The target is the FAD assembly factor SdhE from Pseudomonadota.

Target sequence: MVKGEGCEADRLRRLRWRCRRGLLELDLWLARFADNGLETLSDEERGNFEALLEEADADLLAWLEGRMPAPEDHAHMLGLIRTVG

Starting minibinder sequence: SEEEDERIIEEFSKKFEKAEKEGDPILAFGIVGYKFIRLLKKIDKERRRRLIDFFREKLKKFREKYGKEIEKNEEYRDMLEDIEEQVEKLAQ

Folding the sequences together gives this model.
């Protein structure tokens, strides 16, 4: 029995807020993922996504656009963001 | 470093003022607030106190000005509560 389904909705809502970076192209990447992939993440993947969101906006955008190689700790999550949505 | 802290405070004071001029000032404030939190995480723990005090004061004044609108909108409320929780975690 999964406890905290209300807590899960709160957690997802807060993650959506933290996806709002104020940079148009980055916001488009993250919004598509939030709409199409965020709810499918395992607990571990969700934690990895939270860690990814701590990175600088310029780095996130460069990684998602393929202008810079993804660091190992973020490669899986960045791959998911690119492929979902 | 004290001079760098003052530079950060001045920079973000301007960003918070600019956010209030946006079409959705509460959302814009939140975006700037999250940028500030991410900056705080990169600063040595010992240096954070002045910057945290600055941000706490901005949050307090923002809630005083926009409190009715924030309390009417669960998403705004949740955003600001998340920001405040993260700030207090960093203050530890």
């Amino acid at each position: 029995m999964v406890k905290g389904e209300g807590c899960e909705a709160d957690r997802l809502r807060r993650l959506r807020w933290r996806c709002r970076r104020g940079l148009l192209e980055l916001d488009l990447w993250l919004a598509r993922f939030a709409d199409n992939g965020l709810e499918t993440l395992s607990d571990e993947e969700r934690g990895n996504f939270e860690a990814l969101l701590e990175e600088a906006d310029a780095d996130l955008l460069a990684w998602l656009e393929g202008r810079m190689p993804a660091p190992e700790d973020h490669a899986h999550m960045l791959g998911l963001i690119r492929t979902v949505g | 470093s004290e001079e760098e802290d003052e530079r950060i405070i001045e920079e973000f004071s301007k960003k918070f003022e600019k956010a209030e001029k946006e079409g959705d000032p509460i959302l814009a404030f939140g975006i700037v607030g999250y940028k500030f939190i991410r900056l705080l995480k990169k600063i040595d723990k010992e240096r954070r106190r002045r910057l945290i005090d600055f941000f706490r004061e901005k949050l307090k004044k923002f809630r005083e000005k926009y409190g009715k609108e924030i309390e009417k909108n669960e998403e705004y409320r949740d955003m600001l509560e998340d920001i405040e929780e993260q700030v207090e975690k960093l203050a530890q």

All structures and binding outcomes here are computational predictions, and none was measured in an assay.

The first trial combined I31Q and D78S, and this variant was predicted to bind far worse than the starting design. Ile31, on the binder's second helix, had rested against the target's loop residues Arg20 and Gly22, while Asp78, on its fourth helix, had formed a salt bridge with target Arg13. The mutant gave no reliable bound structure. Either making a hydrophobic contact polar or removing the charge could have hurt, and the trial could not separate the two. The starting design remained the baseline.

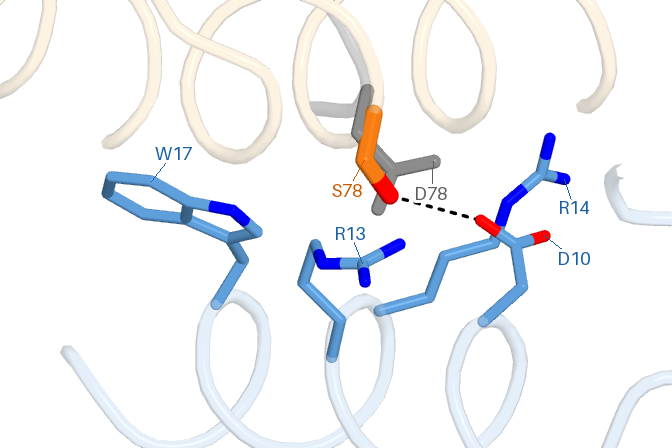
D78S near target Asp10, Arg13, Arg14 and Trp17, with the old side chain gray, the new one orange and target residues blue. These views use one predicted model apiece and draw its polar contacts as dashes; only those that persist from model to model count as bonds in the text.

In terms of predicted binding, E85K was a step backward from the baseline. Glu85, on the fourth helix, had paired with target Arg14, whereas lysine found no stable partner. The binder also lost the bridge from Glu81 to Arg14 and the packing of Tyr76 on target Trp17, though its Ile31 picked up target Arg21. A positive charge probably did not suit this arginine-rich target helix, and the mutation was dropped.

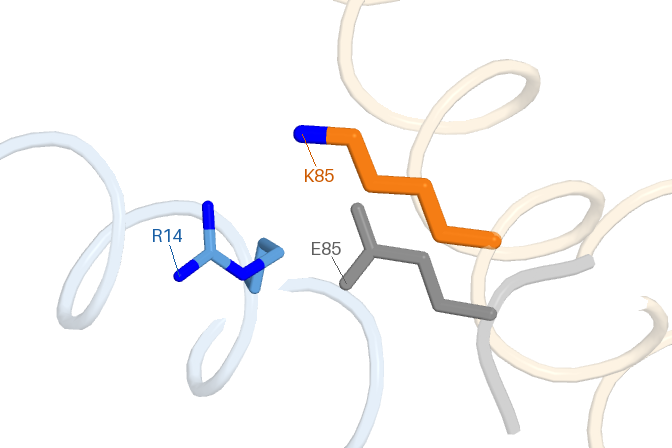
E85K beside target Arg14.

L27I came next, and it improved predicted affinity. Leu27, on the second helix, had touched target Trp17 and Arg20, while isoleucine touched only Trp17. Elsewhere, binder Asp82 gained a salt bridge with target Arg14, and binder Glu75 stopped packing on Trp17. Isoleucine branches closer to the backbone and may have fitted the tryptophan better, although the contacts alone did not settle this. L27I joined the baseline.

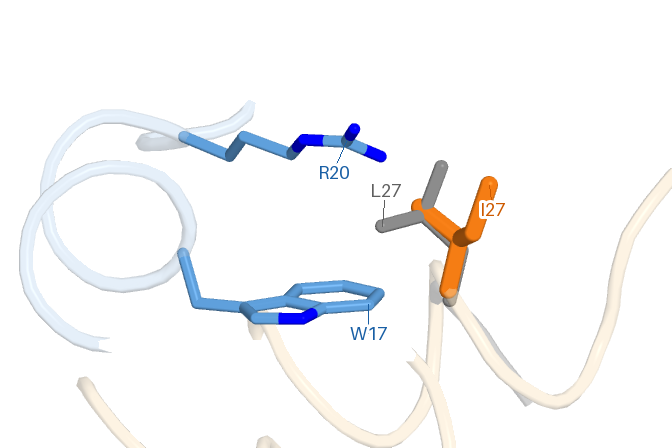
L27I with target Trp17 and Arg20.

Our calculations indicated that R38A strongly disfavored complex formation. Arg38, on the binder's second helix, had lain against target Arg21 and Glu54, despite sharing a positive charge with the former. With alanine, the complex could not be modelled with confidence. A lone methyl group presumably could not replace the long side chain spanning those residues, so the arginine stayed.

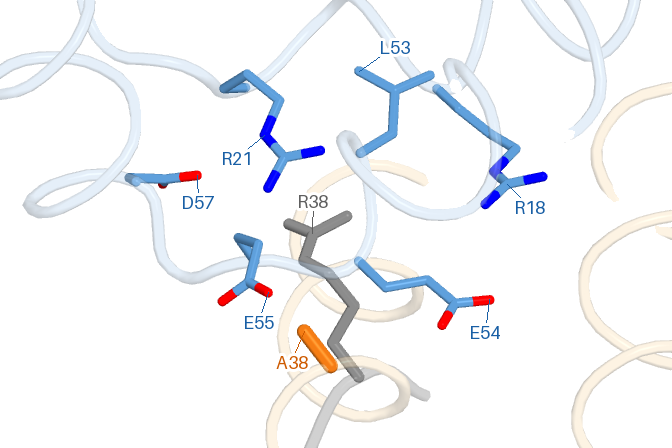
R38A among target Arg21, Glu54, Asp57 and their neighbors.

When introduced into this binder, E75D had essentially no effect on predicted binding. Glu75, on the fourth helix, had made a hydrogen bond to target Trp17 through its backbone. Aspartate preserved that bond and added packing on target Arg13 and Trp17. Keeping both the charge and the backbone bond may explain why the shorter side chain was tolerated. The baseline did not change.

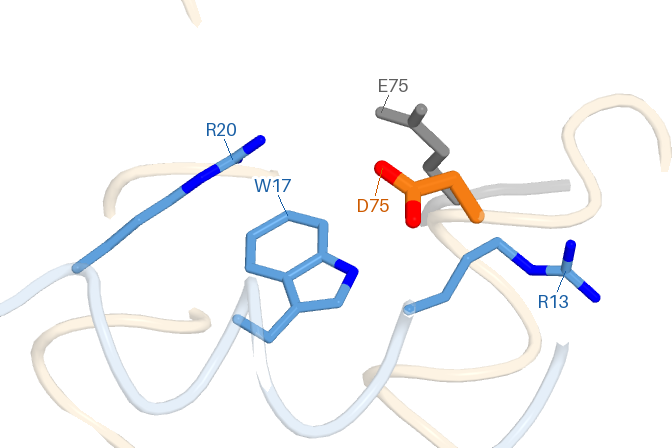
E75D alongside target Arg13, Trp17 and Arg20.

The K42E variant was predicted to bind the target worse. Lys42, on the second helix, had only grazed target Glu54, and glutamate made no lasting contact. So little contact was lost that the likelier cause was electrostatic, since the mutation put a negative charge near an acidic part of the target. Lys42 was retained.

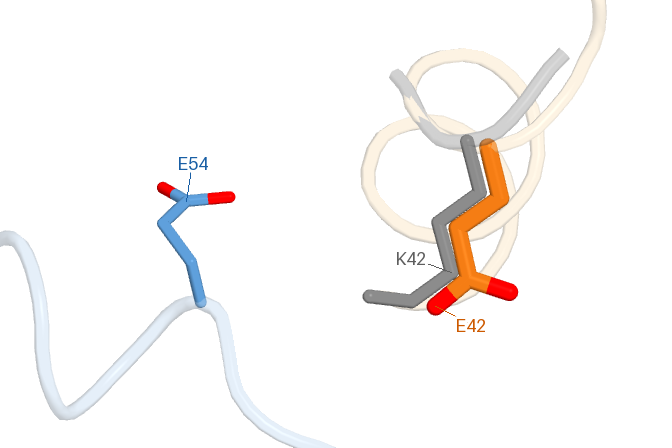
K42E near target Glu54.

As for computed binding, R38F was a large step backward. Where binder Arg38 had packed on target Arg21 and Glu54, phenylalanine packed on Leu53 and Glu54. Binder Glu75 gained contact with target Trp17, and Asp78 gained packing and a salt bridge with target Arg14, but these did not compensate. The ring removed the like-charge pairing with Arg21, yet it also gave up that packing and offered no charge to the acidic residues nearby, which probably mattered more. It was not kept.

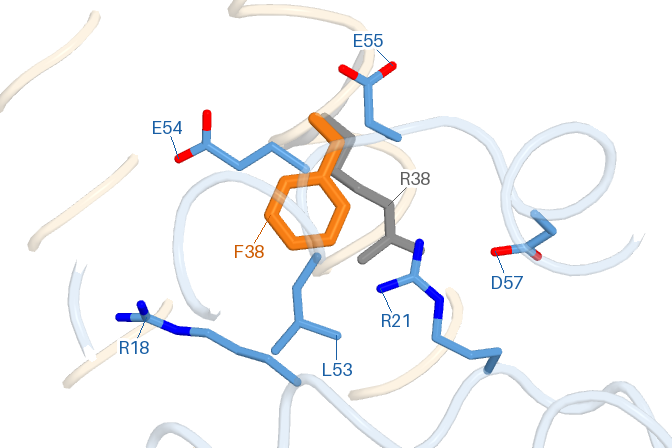
R38F with target Arg21, Leu53, Glu54 and Asp57.

The next trial paired Y34F with E75D, which together raised predicted affinity. On the second helix, Phe34 packed on target Trp17 and Arg18 just as tyrosine had. Binder Asp75 kept the backbone hydrogen bond to Trp17 and now formed a salt bridge with target Arg13. Because E75D alone had been neutral on this same baseline, the gain probably came from Y34F or from the combination. Removing the hydroxyl may have spared the cost of burying a polar group. Both mutations were carried forward.

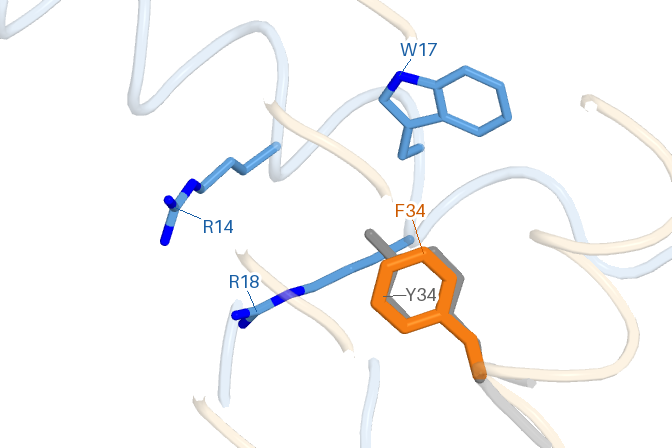
Y34F with target Arg14, Trp17 and Arg18.

The calculations indicated that the reversion I27L disfavored complex formation. In this baseline, binder Ile27 touched both Trp17 and Arg20 on the target. Leucine did the same, and binder Asp78 added packing on target Arg13, so the contacts did not explain the loss. Still, isoleucine had now outperformed leucine in two backgrounds, suggesting a preference for its shape, and it stayed.

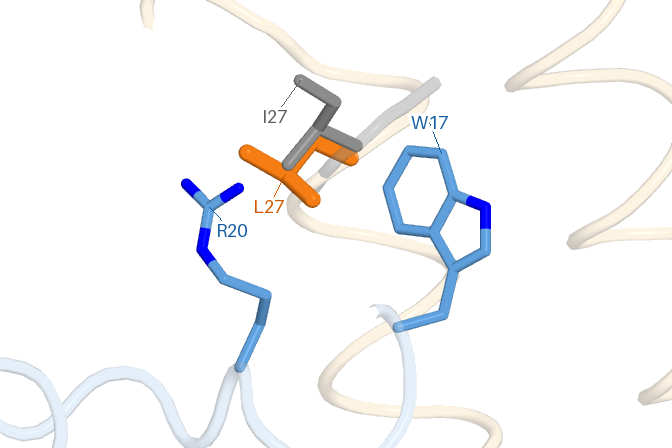
I27L with target Trp17 and Arg20.

Introduced into the baseline, D78I improved predicted binding. Binder Asp78 had formed a salt bridge with target Arg13, but it also sat close to the negatively charged target Asp10. Isoleucine gave up the bridge and lay against Arg13 and Arg14. Arginine has a hydrocarbon stem as well as a charged tip, and covering those stems while relieving repulsion from Asp10 was apparently the better trade. With binder Asp75 available to pair with Arg13, the lost bridge may also have been expendable. D78I entered the baseline.

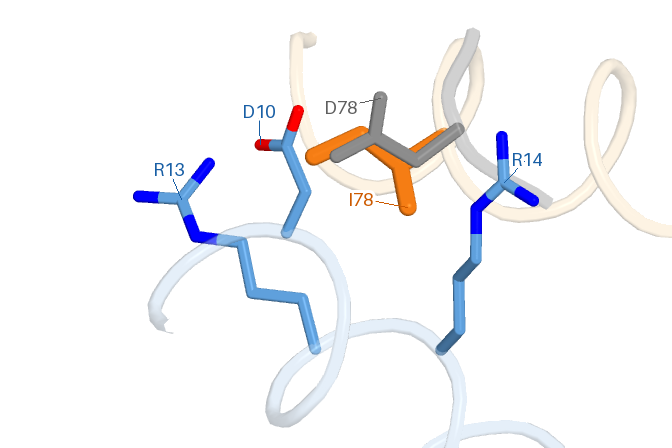
D78I with target Asp10, Arg13 and Arg14.

The I78T variant was expected to bind about as well as the baseline. Threonine packed on the same target residues as isoleucine, Arg13 and Arg14. Both side chains are uncharged and branched at the beta carbon, which suggested that these features counted for more than strong hydrophobicity. With nothing gained, Ile78 remained.

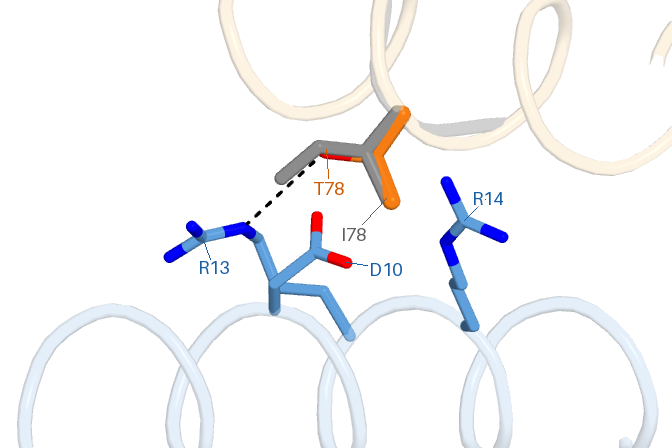
I78T with target Asp10, Arg13 and Arg14.

In terms of modelled binding, M79I was neither a gain nor a loss. At this site on the fourth helix, methionine and isoleucine both packed on target Trp17. Binder Tyr76 lost its contact with the tryptophan, and binder Asp75 exchanged its backbone hydrogen bond for a different hydrogen bond to the same residue. Either hydrophobic side chain seemed adequate, and Met79 was kept.

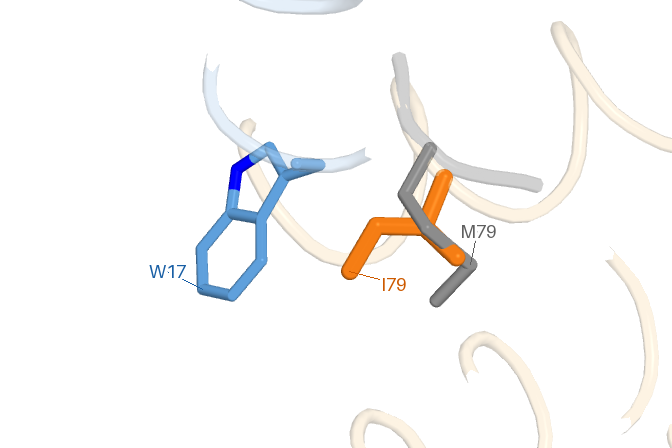
M79I against target Trp17.

Tested together, R38Q and I78N greatly weakened predicted affinity. Binder Gln38 made a hydrogen bond to the backbone of target Leu53 but lost the arginine's packing on Arg21 and Glu54. Binder Asn78 hydrogen-bonded to target Asp10 and packed on Asp10 and Arg13, leaving Arg14. The salt bridge from binder Asp82 to target Arg18 also disappeared. The new hydrogen bonds apparently did not pay for these losses. Earlier results made position 38 a suspect, but neither mutation was tested alone, and both were discarded.

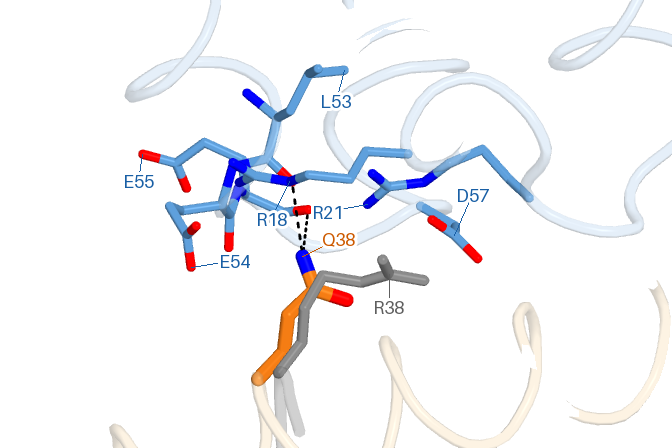
R38Q near target Arg21, Leu53, Glu54 and Asp57.

Our modelling indicated that F34M disfavored binding. Binder Phe34 had contacted both Trp17 and Arg18 on the target, whereas methionine reached only Arg18. Binder Tyr76 lost its packing on Trp17 as well. Tyrosine and phenylalanine had each spanned the two target residues, so a broad aromatic ring probably fitted here better than a flexible chain. Phe34 stayed.

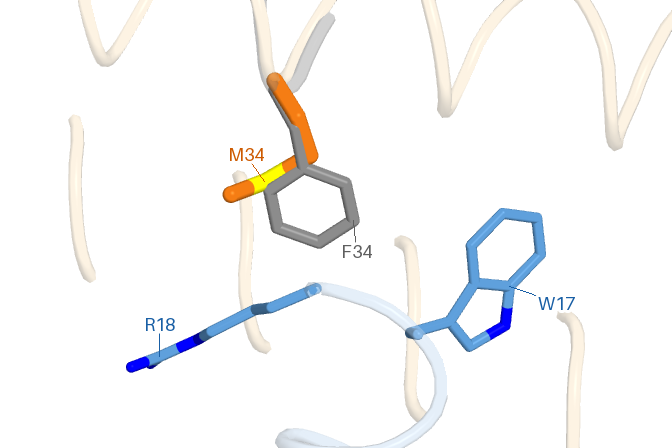
F34M with target Trp17 and Arg18.

When placed in this binder, R38L impaired predicted binding. Leucine kept the arginine's contact with target Glu54 but not the one with Arg21. Binder Lys35 began packing on Arg21, while binder Phe34 lost target Trp17. The penalty was smaller than those seen earlier for alanine and phenylalanine, perhaps because leucine partly mimicked the arginine's stem, though without its reach or charge. The baseline kept Arg38.

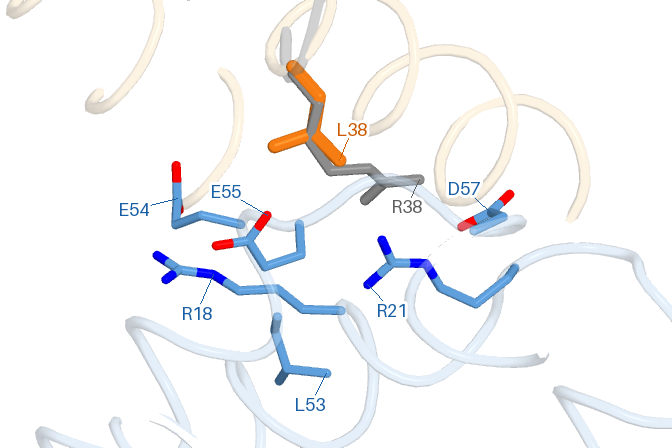
R38L near target Arg21, Leu53, Glu54 and Asp57.

The E81Q variant was predicted to bind about as well as the baseline. On the fourth helix, both glutamate and glutamine only brushed target Arg14. The salt bridge that Glu81 had made in the starting design was already absent, which probably explained why its charge was dispensable. The mutation was not adopted.

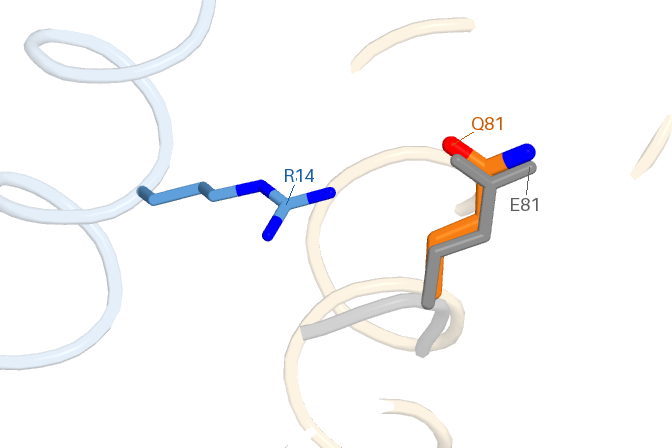
E81Q near target Arg14.

The best design overall carried L27I, Y34F, E75D and D78I. It had a confidently modelled interface and was predicted to bind far better than the starting design.

Final sequence: SEEEDERIIEEFSKKFEKAEKEGDPIIAFGIVGFKFIRLLKKIDKERRRRLIDFFREKLKKFREKYGKEIEKNEDYRIMLEDIEEQVEKLAQ

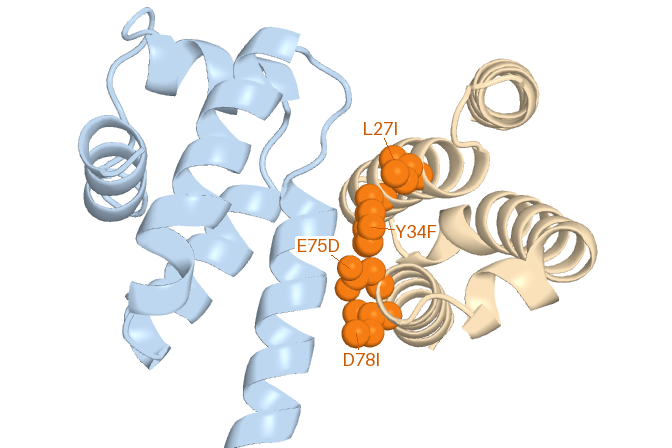
The whole final complex, with the target pale blue, the binder pale orange and the side chains that differ from the start shown as orange spheres.

For this target, the predictions favored a largely hydrophobic cluster around Trp17, formed by binder Ile27, Phe34, Tyr76 and Met79, with Ile31 covering the target loop from Arg20 to Gly22. Position 27 preferred isoleucine to leucine, position 34 did best with an aromatic ring, probably without the hydroxyl, and position 79 accepted methionine or isoleucine.

Along the target's Arg13, Arg14 and Arg18, the favored design placed acidic side chains at binder positions 74, 75, 82 and 85, while Glu81 could give up its charge. Position 78 was the exception to pairing arginines with acids. Lying near target Asp10, it favored an uncharged, beta-branched residue, isoleucine or threonine, against the arginine stems.

Facing the target's Glu54 and Asp57, the predictions favored positive charge, with binder Lys41 and Lys35 forming the respective salt bridges and Lys42 nearby. Arg38 outperformed every replacement tried, despite its closeness to target Arg21. The changes to avoid, according to these predictions, were replacing Arg38, reversing the charge at position 42 or 85, and giving up the ring at position 34.